The target is formamidopyrimidine-DNA glycosylase (MutM) from Thermomicrobium roseum.

Target sequence: PELPEVETIRRTLAPVLIGALVIGALRGEHPEDILLDPWPVFARRVRRHRIVALERRGKYLAARFEDGDRLVIHLGMTGELRLSHPATAPGKHCHLALVLRSLRPLPPSLVDQRQRFLLRYLDIRRFGRIALLDQAGWETFTARLGPEPLDPTLDPRALWSRLRERRTAIKAALLDQALLAGIGNIYADEALFQARLHPARRCQTLSLDEVERLLVALRTVLSAAIENAGTTIRDYRDGQGRAGSFQSRLQVYGKPAGTPCPRCGTGLARIRIAGRSSVFCPRCQPLH

Starting nanobody, numbered sequentially along the chain: EVQLVESGGGLVQPGGSLRLSCAASGFTFSDYTMGWFRQAPGQEREFVAGLTVSGDSTSYSDSAEGRFTISRDNAKNTVYLQMNSLKPEDTGVYFCARGEWEYYEHGMDVWGQGTQVTVSS

Predicted complex (target, then binder):
């Protein structure tokens, strides 16, 4: 999950989670791979907390509690948050759950007679992480993240100035969460295609006009992905268990080499940058 | 002081094998995701393999899948990379790294100094 998937999860979970009281936690298969805190510490600290907001910073989801503590969630590669009725079996790869009580009516398929439901964390690969952070910890953590690409106040000139200091490929820089928060492999490739920039272009060679085009492209692609509930290749689901639909709108990401470019018909090329597959059109996205 | 120290690099012929080790100290090793990365001259550092806290689940780059194996021994505070069927394009400096939140390069907060691997005839 990248920014659009995490934002979609935030939007679809928020109506259910905001206002709910955490009354306990249930241990699953391998919470030690997921939690930054030991299970006994986590289980004690999460109790009796009311969720007052569901926030996102880059690829990180945060449930903020009344006292300013946050449950911070990174979904890794295959993490899923699933709402379930307390009687529903957890299924494979469930590593923990929160037991929540709703203060408002919810469907009987979701809550028991005491208005309880579960928020389960499932993760096939177990590369997701979950931690409790107080306000100071959250501030320290988020200070390491770059600006949100969808923030309308993000100045293209400021971004350009930072890129001029880097000798790395632009795709590698886009994956750097300290530069811009929330961009991963899918949306880097799509934005670079839309901006007509070769993924191996060195950051310091980009003109201000090119950076302006890139930022517009990023905002366009990310906004369209959110409007289409994110991209599902295999595993991503929103807070209601539904697949995203943006995969049908992908122009380059995941396409085999030789696939005709949707803009000009030239065979798409594939290279590796920073260990990641990068798909681009060599005619539309020239290196020089 | 938090440290990661790689060893086991060297010169090997194509088709050969090497086992890299990374000794960790100064932190609770079993609390962190671990990874191996590599950098060829003039190239970006790239992900090779990642490993969960328990060591029960792994992730590999496309070039490493099927040839390399990452593992950890939490009792010895050590992570390993077994590299088989080595190719000249595997040549580079191999880095061990730890991650609190992520196992990809930009989520790693402590890096080793690296160990050189050279694959040539």
């Amino acid at each position: 999950p990248e920014l659009p998937e995490v934002e979609t999860i935030r939007r679809t979970l928020a109506p259910v989670l905001i206002g709910a009281l955490v009354i306990g936690a249930l241990r699953g298969e391998h919470p030690e791979d997921i939690l930054l805190d030991p299970w006994p510490v986590f289980a004690r600290r999460v109790r009796r907390h009311r969720i007052v907001a569901l926030e996102r910073r880059g690829k990180y989801l945060a449930a903020r509690f009344e006292d300013g503590d946050r449950l911070v969630i990174h979904l890794g590669m295959t993490g899923e948050l699933r709402l379930s009725h307390p009687a529903t079996a957890p299924g494979k790869h469930c590593h923990l759950a929160l037991v929540l009580r709703s203060l408002r009516p919810l469907p009987p398929s979701l809550v028991d007679q005491r208005q309880r439901f579960l928020l389960r964390y499932l993760d096939i690969r177990r590369f997701g992480r979950i931690a409790l952070l107080d306000q100071a910890g959250w501030e320290t953590f988020t200070a390491r993240l770059g600006p949100e690409p969808l923030d309308p106040t993000l100045d293209p000139r400021a971004l350009w100035s930072r890129l001029r200091e880097r000798r790395t490929a632009i795709k590698a820089a886009l994956l750097d969460q300290a530069l811009l928060a929330g961009i991963g492999n899918i949306y880097a490739d799509e934005a670079l295609f839309q901006a007509r920039l070769h993924p191996a272009r060195r950051c310091q060679t980009l003109s201000l006009d090119e950076v302006e085009r890139l930022l517009v492209a990023l905002r366009t692609v990310l906004s369209a992905a959110i409007e289409n509930a994110g991209t599902t290749i295999r595993d991503y689901r929103d807070g209601q268990g539904r697949a995203g639909s943006f995969q049908s709108r992908l122009q380059v990401y995941g396409k085999p080499a030789g696939t005709p470019c949707p803009r000009c018909g030239t065979g798409l090329a594939r290279i590796r940058i920073a260990g990641r597959s990068s798909v681009f059109c060599p005619r539309c996205q020239p290196l020089h | 002081e938090v440290q990661l120290v790689e060893s086991g690099g060297g010169l090997v012929q194509p088709g050969g094998s090497l086992r890299l080790s990374c000794a960790a100290s100064g932190f609770t090793f079993s609390d962190y995701t671990m990874g191996w990365f590599r950098q060829a001259p003039g190239q970006e550092r790239e992900f090779v393999a990642g490993l969960t806290v328990s060591g029960d689940s792994t992730s590999y780059s496309d070039s490493a899948e099927g040839r390399f194996t990452i593992s950890r021994d939490n009792a010895k505070n050590t992570v390993y990379l077994q590299m088989n069927s080595l190719k000249p394009e595997d040549t580079g400096v191999y880095f061990c790294a730890r991650g609190e939140w992520e196992y990809y390069e930009h989520g790693m907060d402590v890096w080793g100094q690296g160990t050189q691997v050279t694959v040539s005839s």

All structures and binding outcomes here are computed predictions rather than measurements.

With asparagine in place of Ser59 and lysine in place of Tyr104, the binder is expected to bind far less tightly than the starting design. Ser59, in CDR2, hydrogen-bonds to target Arg125 and rests against target Phe127, while Tyr104, in CDR3, lies against target Arg276. The mutant cannot be placed reliably on the target, so its contacts are unknown, and neither edit can be blamed alone.

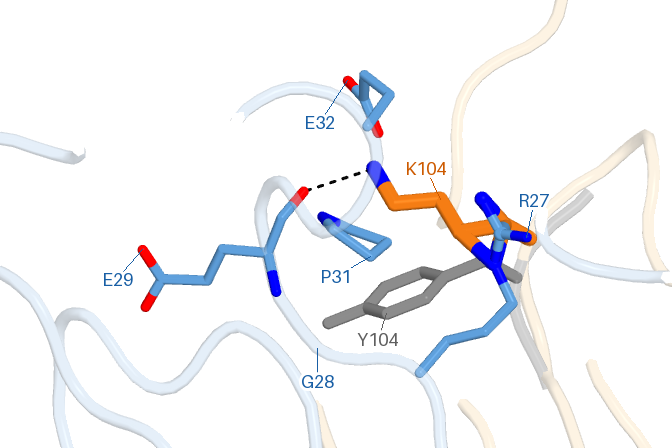
Lysine in place of Tyr104 near target Glu29, Pro31 and Glu32, with the old binder laid onto the new pose (old side chain gray, new orange, target residues blue). Dashes in these pictures mark polar contacts in a single prediction; the text goes by what most predictions agree on, which may be fewer bonds.

When tyrosine is put in place of Leu51 and lysine in place of Trp101, predicted binding weakens sharply. Leu51, in CDR2, only grazes target Phe127, but Trp101, in CDR3, sits among target Leu36, Tyr60, Val72, His74, Arg129, Ala131 and Phe141. A charged lysine plausibly suits this largely hydrophobic pocket poorly, although no dependable structure emerges and the pair does not separate the two edits.

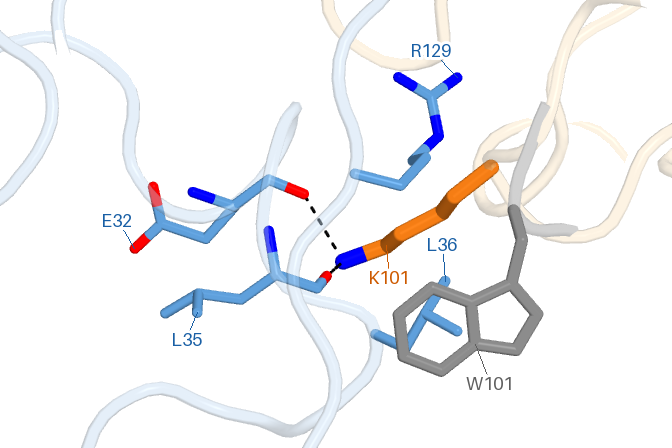
Lysine in place of Trp101 near target Leu35, Leu36 and Arg129, with the old binder laid onto the new pose.

The mutant with leucine in place of Ser59 has far higher predicted affinity than the starting design. Position 59 gives up its hydrogen bond to target Arg125, keeps its contact with Phe127 and now also reaches Met77. Covering these nonpolar target side chains appears to be worth more than the polar bond. This mutant becomes the best design so far.

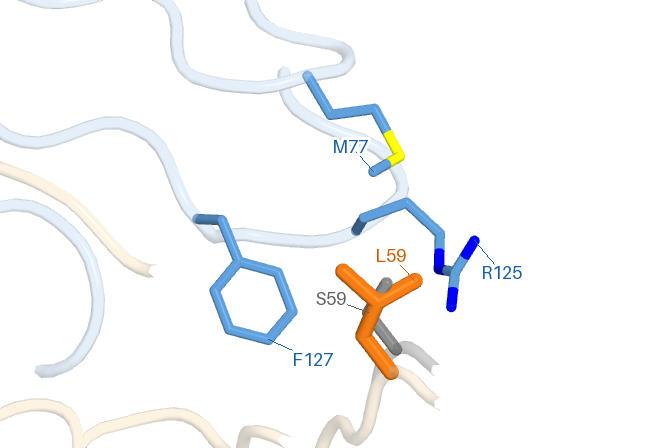
Leucine in place of Ser59, with target Met77, Arg125 and Phe127.

Applied to this binder, asparagine in place of Ser54 is predicted to be highly detrimental to binding. The CDR2 serine hydrogen-bonds to target Asp33 through both backbone and side chain. Asparagine keeps a side-chain bond but loses the backbone one, and binder Thr52 and Leu59 lose packing contacts. The larger residue probably displaces a closely fitted loop, and serine stays.

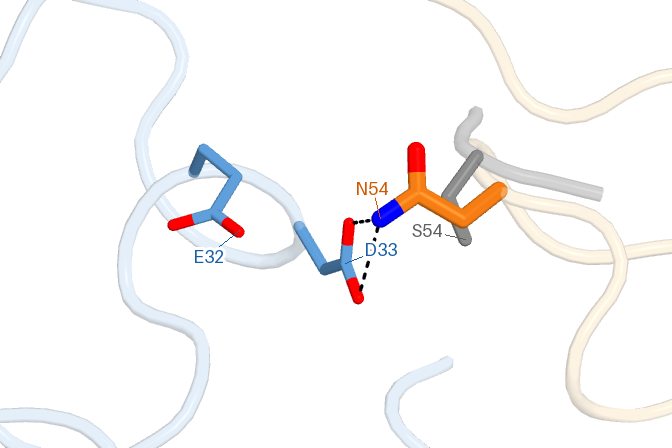
Asparagine in place of Ser54, with target Glu32 and Asp33.

With lysine in place of Gly50, the binder is expected to bind about as tightly as the best design so far. This CDR2 glycine scarcely reaches target Phe127, whereas lysine lies against it. Meanwhile binder Thr33 trades its contact with Phe127 for a hydrogen bond to target Arg129, and binder Tyr103 replaces Glu102 in bonding to target Tyr60. The gains and losses may cancel, and the edit is not kept.

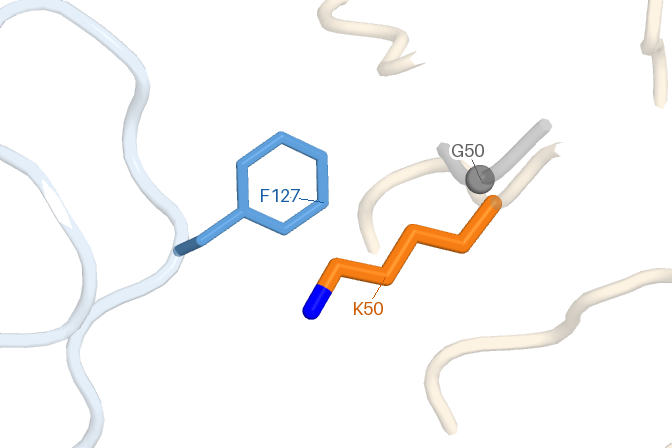
Lysine in place of Gly50, with target Phe127.

When alanine is put in place of Gly50, modelled binding weakens. The added methyl group meets target Phe127, and binder Glu100 gains a salt bridge to target Arg144. These apparently favorable contacts do not explain the decline, and the edit is dropped.

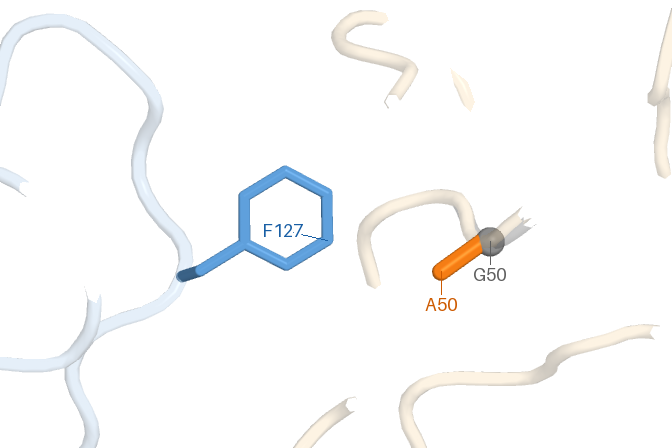
Alanine in place of Gly50, with target Phe127.

The mutant with threonine in place of Gly50 has higher predicted affinity than the best design so far. Like glycine, threonine only brushes target Phe127. Elsewhere, binder Asp62 gains a salt bridge to target Arg270, while binder Thr33 and Glu46 lose contact with target Phe127 and Gly275, respectively. Since lysine and alanine both touch Phe127 more without benefit, threonine may act indirectly, through the seating of the loop. Thr50 is carried forward with Leu59.

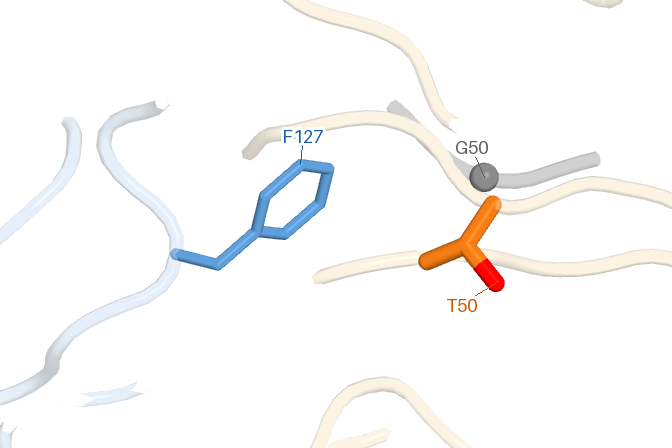
Threonine in place of Gly50, with target Phe127.

Applied together, valine in place of Leu51 and glutamate in place of Thr58 are predicted to be roughly neutral for binding. Position 51 stays at the margin of target Phe127. Position 58, also in CDR2, keeps its hydrogen bond to target Arg125, presumably because a bond made by the backbone can survive a change of side chain. The salt bridge from binder Asp62 disappears, which suggests that it is not essential. Neither edit is retained.

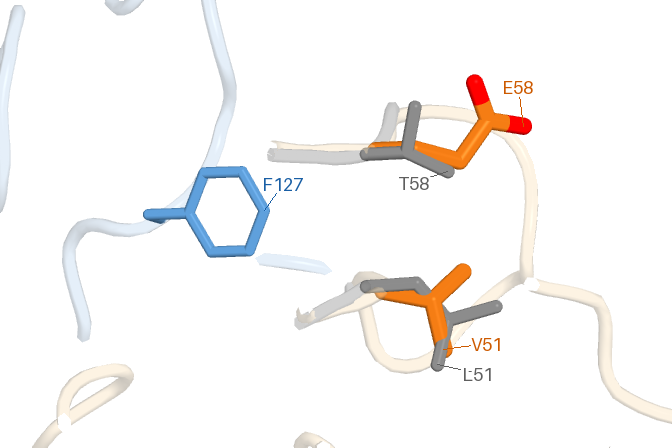
Glutamate in place of Thr58 and valine in place of Leu51, with target Phe127.

With tyrosine alone in place of Leu51, the binder is expected to bind far less tightly, and leucine stays. Leucine has little target contact to lose, and the mutant yields no trustworthy arrangement of the complex. One possibility is that the bulky ring disturbs the nanobody's own packing beneath CDR2. This edit could also account for the earlier result with lysine at 101, so the cost of that lysine remains unknown.

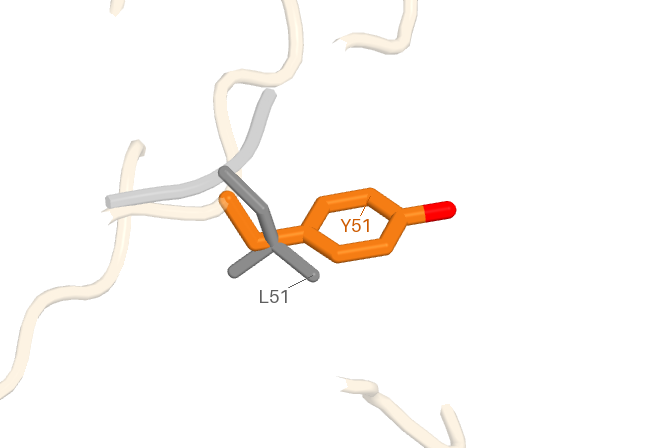
Tyrosine in place of Leu51, with the old binder laid onto the new pose and no target residue near enough to draw.

When methionine is put in place of Trp101 and asparagine in place of His106, the predicted hold on the target weakens. Methionine reaches much of the tryptophan's pocket but loses contact with target His74 and Ile130, including a backbone hydrogen bond to His74. Further along CDR3, His106 rests against target Leu175 and Asp176, whereas asparagine touches Asp176 and bonds to the Leu175 backbone. A less completely filled pocket is a plausible cause, though the edits are not tested separately. Both are set aside.

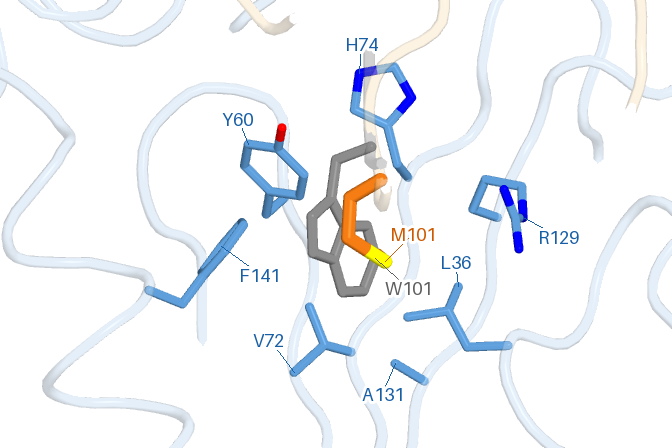
Methionine in place of Trp101, with target Leu36, Tyr60, Val72, His74, Arg129, Ala131 and Phe141.

The mutant with methionine in place of Thr33 and isoleucine in place of Leu51 has higher computed affinity than the best design so far. In CDR1, Thr33 hardly reaches target Phe127 and Arg129, but the longer, flexible methionine lies against both. Isoleucine remains as peripheral as leucine, and binder Asp56 gains packing against target Arg126. The contacts point toward methionine, but an internal contribution from isoleucine cannot be excluded. Both edits are carried forward.

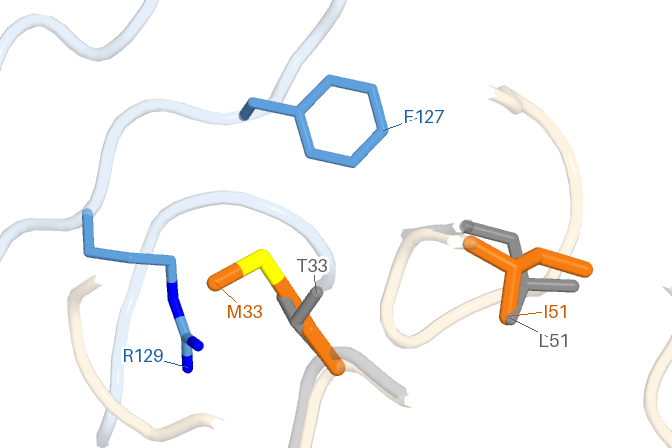
Methionine in place of Thr33 and isoleucine in place of Leu51, with target Phe127 and Arg129.

Applied to this binder, tyrosine in place of Glu102 is predicted to be about neutral for binding. The CDR3 glutamate hydrogen-bonds to target Tyr60 and His74, while tyrosine instead leans on His74, so ring packing may compensate for the lost bonds. In the framework, Asp62 replaces Glu46 as the salt-bridge partner of target Arg272, and Phe47 loses its backbone bond to target Ala274. Glu102 is retained.

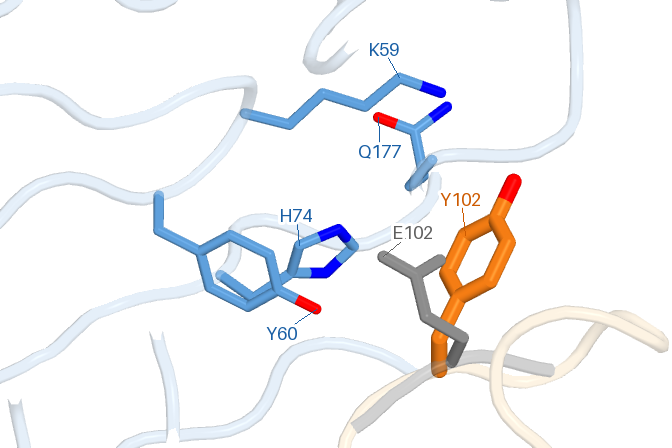
Tyrosine in place of Glu102, with target Lys59, Tyr60, His74 and Gln177.

With methionine in place of Thr52 and tyrosine in place of Leu59, the binder is expected to bind far less tightly. Position 52, in CDR2, shifts from target Arg126 to Asp33 while still touching Phe127, and tyrosine meets target Met77 and Phe127 as leucine does. However, binder Met33 and Thr50 both lose Phe127, and binder Phe47 loses its backbone bond to the target. Two larger side chains may crowd their neighbors away from the ring, and neither is kept.

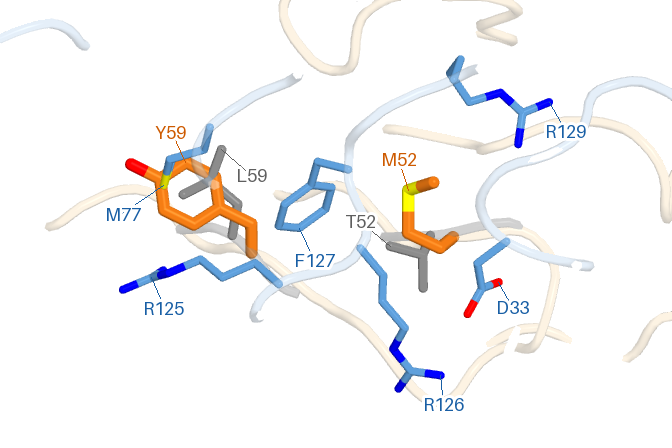
Methionine in place of Thr52 and tyrosine in place of Leu59, with target Asp33, Met77, Arg126 and Phe127.

When tyrosine is put in place of Thr52 and lysine in place of His106, modelled binding weakens greatly. In the best design so far, Thr52 fits against target Arg126 and Phe127, and His106 touches target Asp176 and bonds to the backbone of target Ala172. The mutant's placement is too uncertain to give new contacts. Excess bulk at 52 would fit both this result and the preceding one, but a second edit accompanies it each time. The pair is rejected.

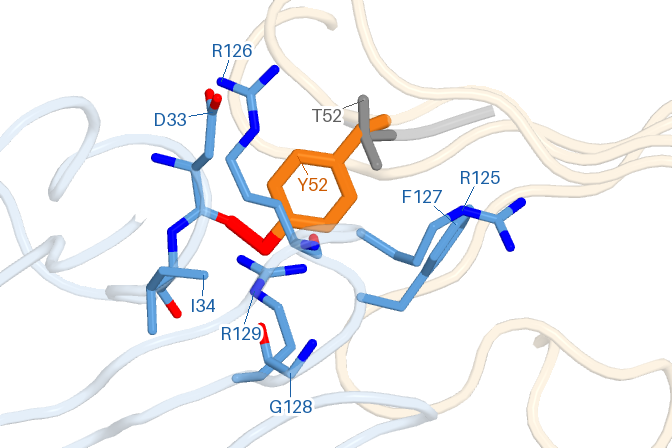
Tyrosine in place of Thr52 near target Asp33, Arg126 and Phe127, with the old binder laid onto the new pose.

The best design overall carries methionine in place of Thr33, threonine in place of Gly50, isoleucine in place of Leu51 and leucine in place of Ser59. It is predicted to bind far better than the starting design, with a confidently modelled interface.

Final sequence: EVQLVESGGGLVQPGGSLRLSCAASGFTFSDYMMGWFRQAPGQEREFVATITVSGDSTLYSDSAEGRFTISRDNAKNTVYLQMNSLKPEDTGVYFCARGEWEYYEHGMDVWGQGTQVTVSS

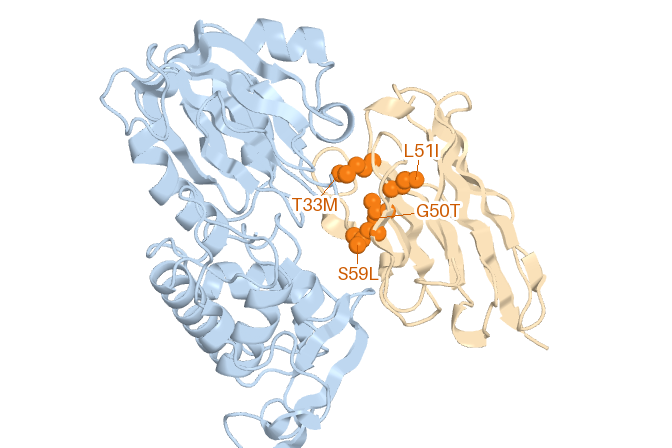
The whole final complex, with the target pale blue, the binder pale orange and the side chains that differ from the start as orange spheres.

The predictions favor a binder that surrounds target Phe127 with moderately sized side chains. Leucine at 59, which also covers target Met77, gives the clearest single gain. Threonine is the best residue tried at 50, and methionine at 33 is favored together with isoleucine at 51. In CDR3, the preferred design keeps a large aromatic residue, Trp101, in the pocket lined by target Leu36, Tyr60, Val72 and Phe141. Polar contacts complete the interface: the small Ser54 bonds to target Asp33, and the acidic Glu44, Glu46 and Asp56 pair with target Arg202, Arg272 and Arg126, respectively. Positions 58 and 102 appear more tolerant. The predictions disfavor tyrosine at 51, asparagine at 54 and alanine at 50. On the weaker evidence of paired edits, they also argue against enlarging Thr52 or replacing Trp101, Tyr104 or His106.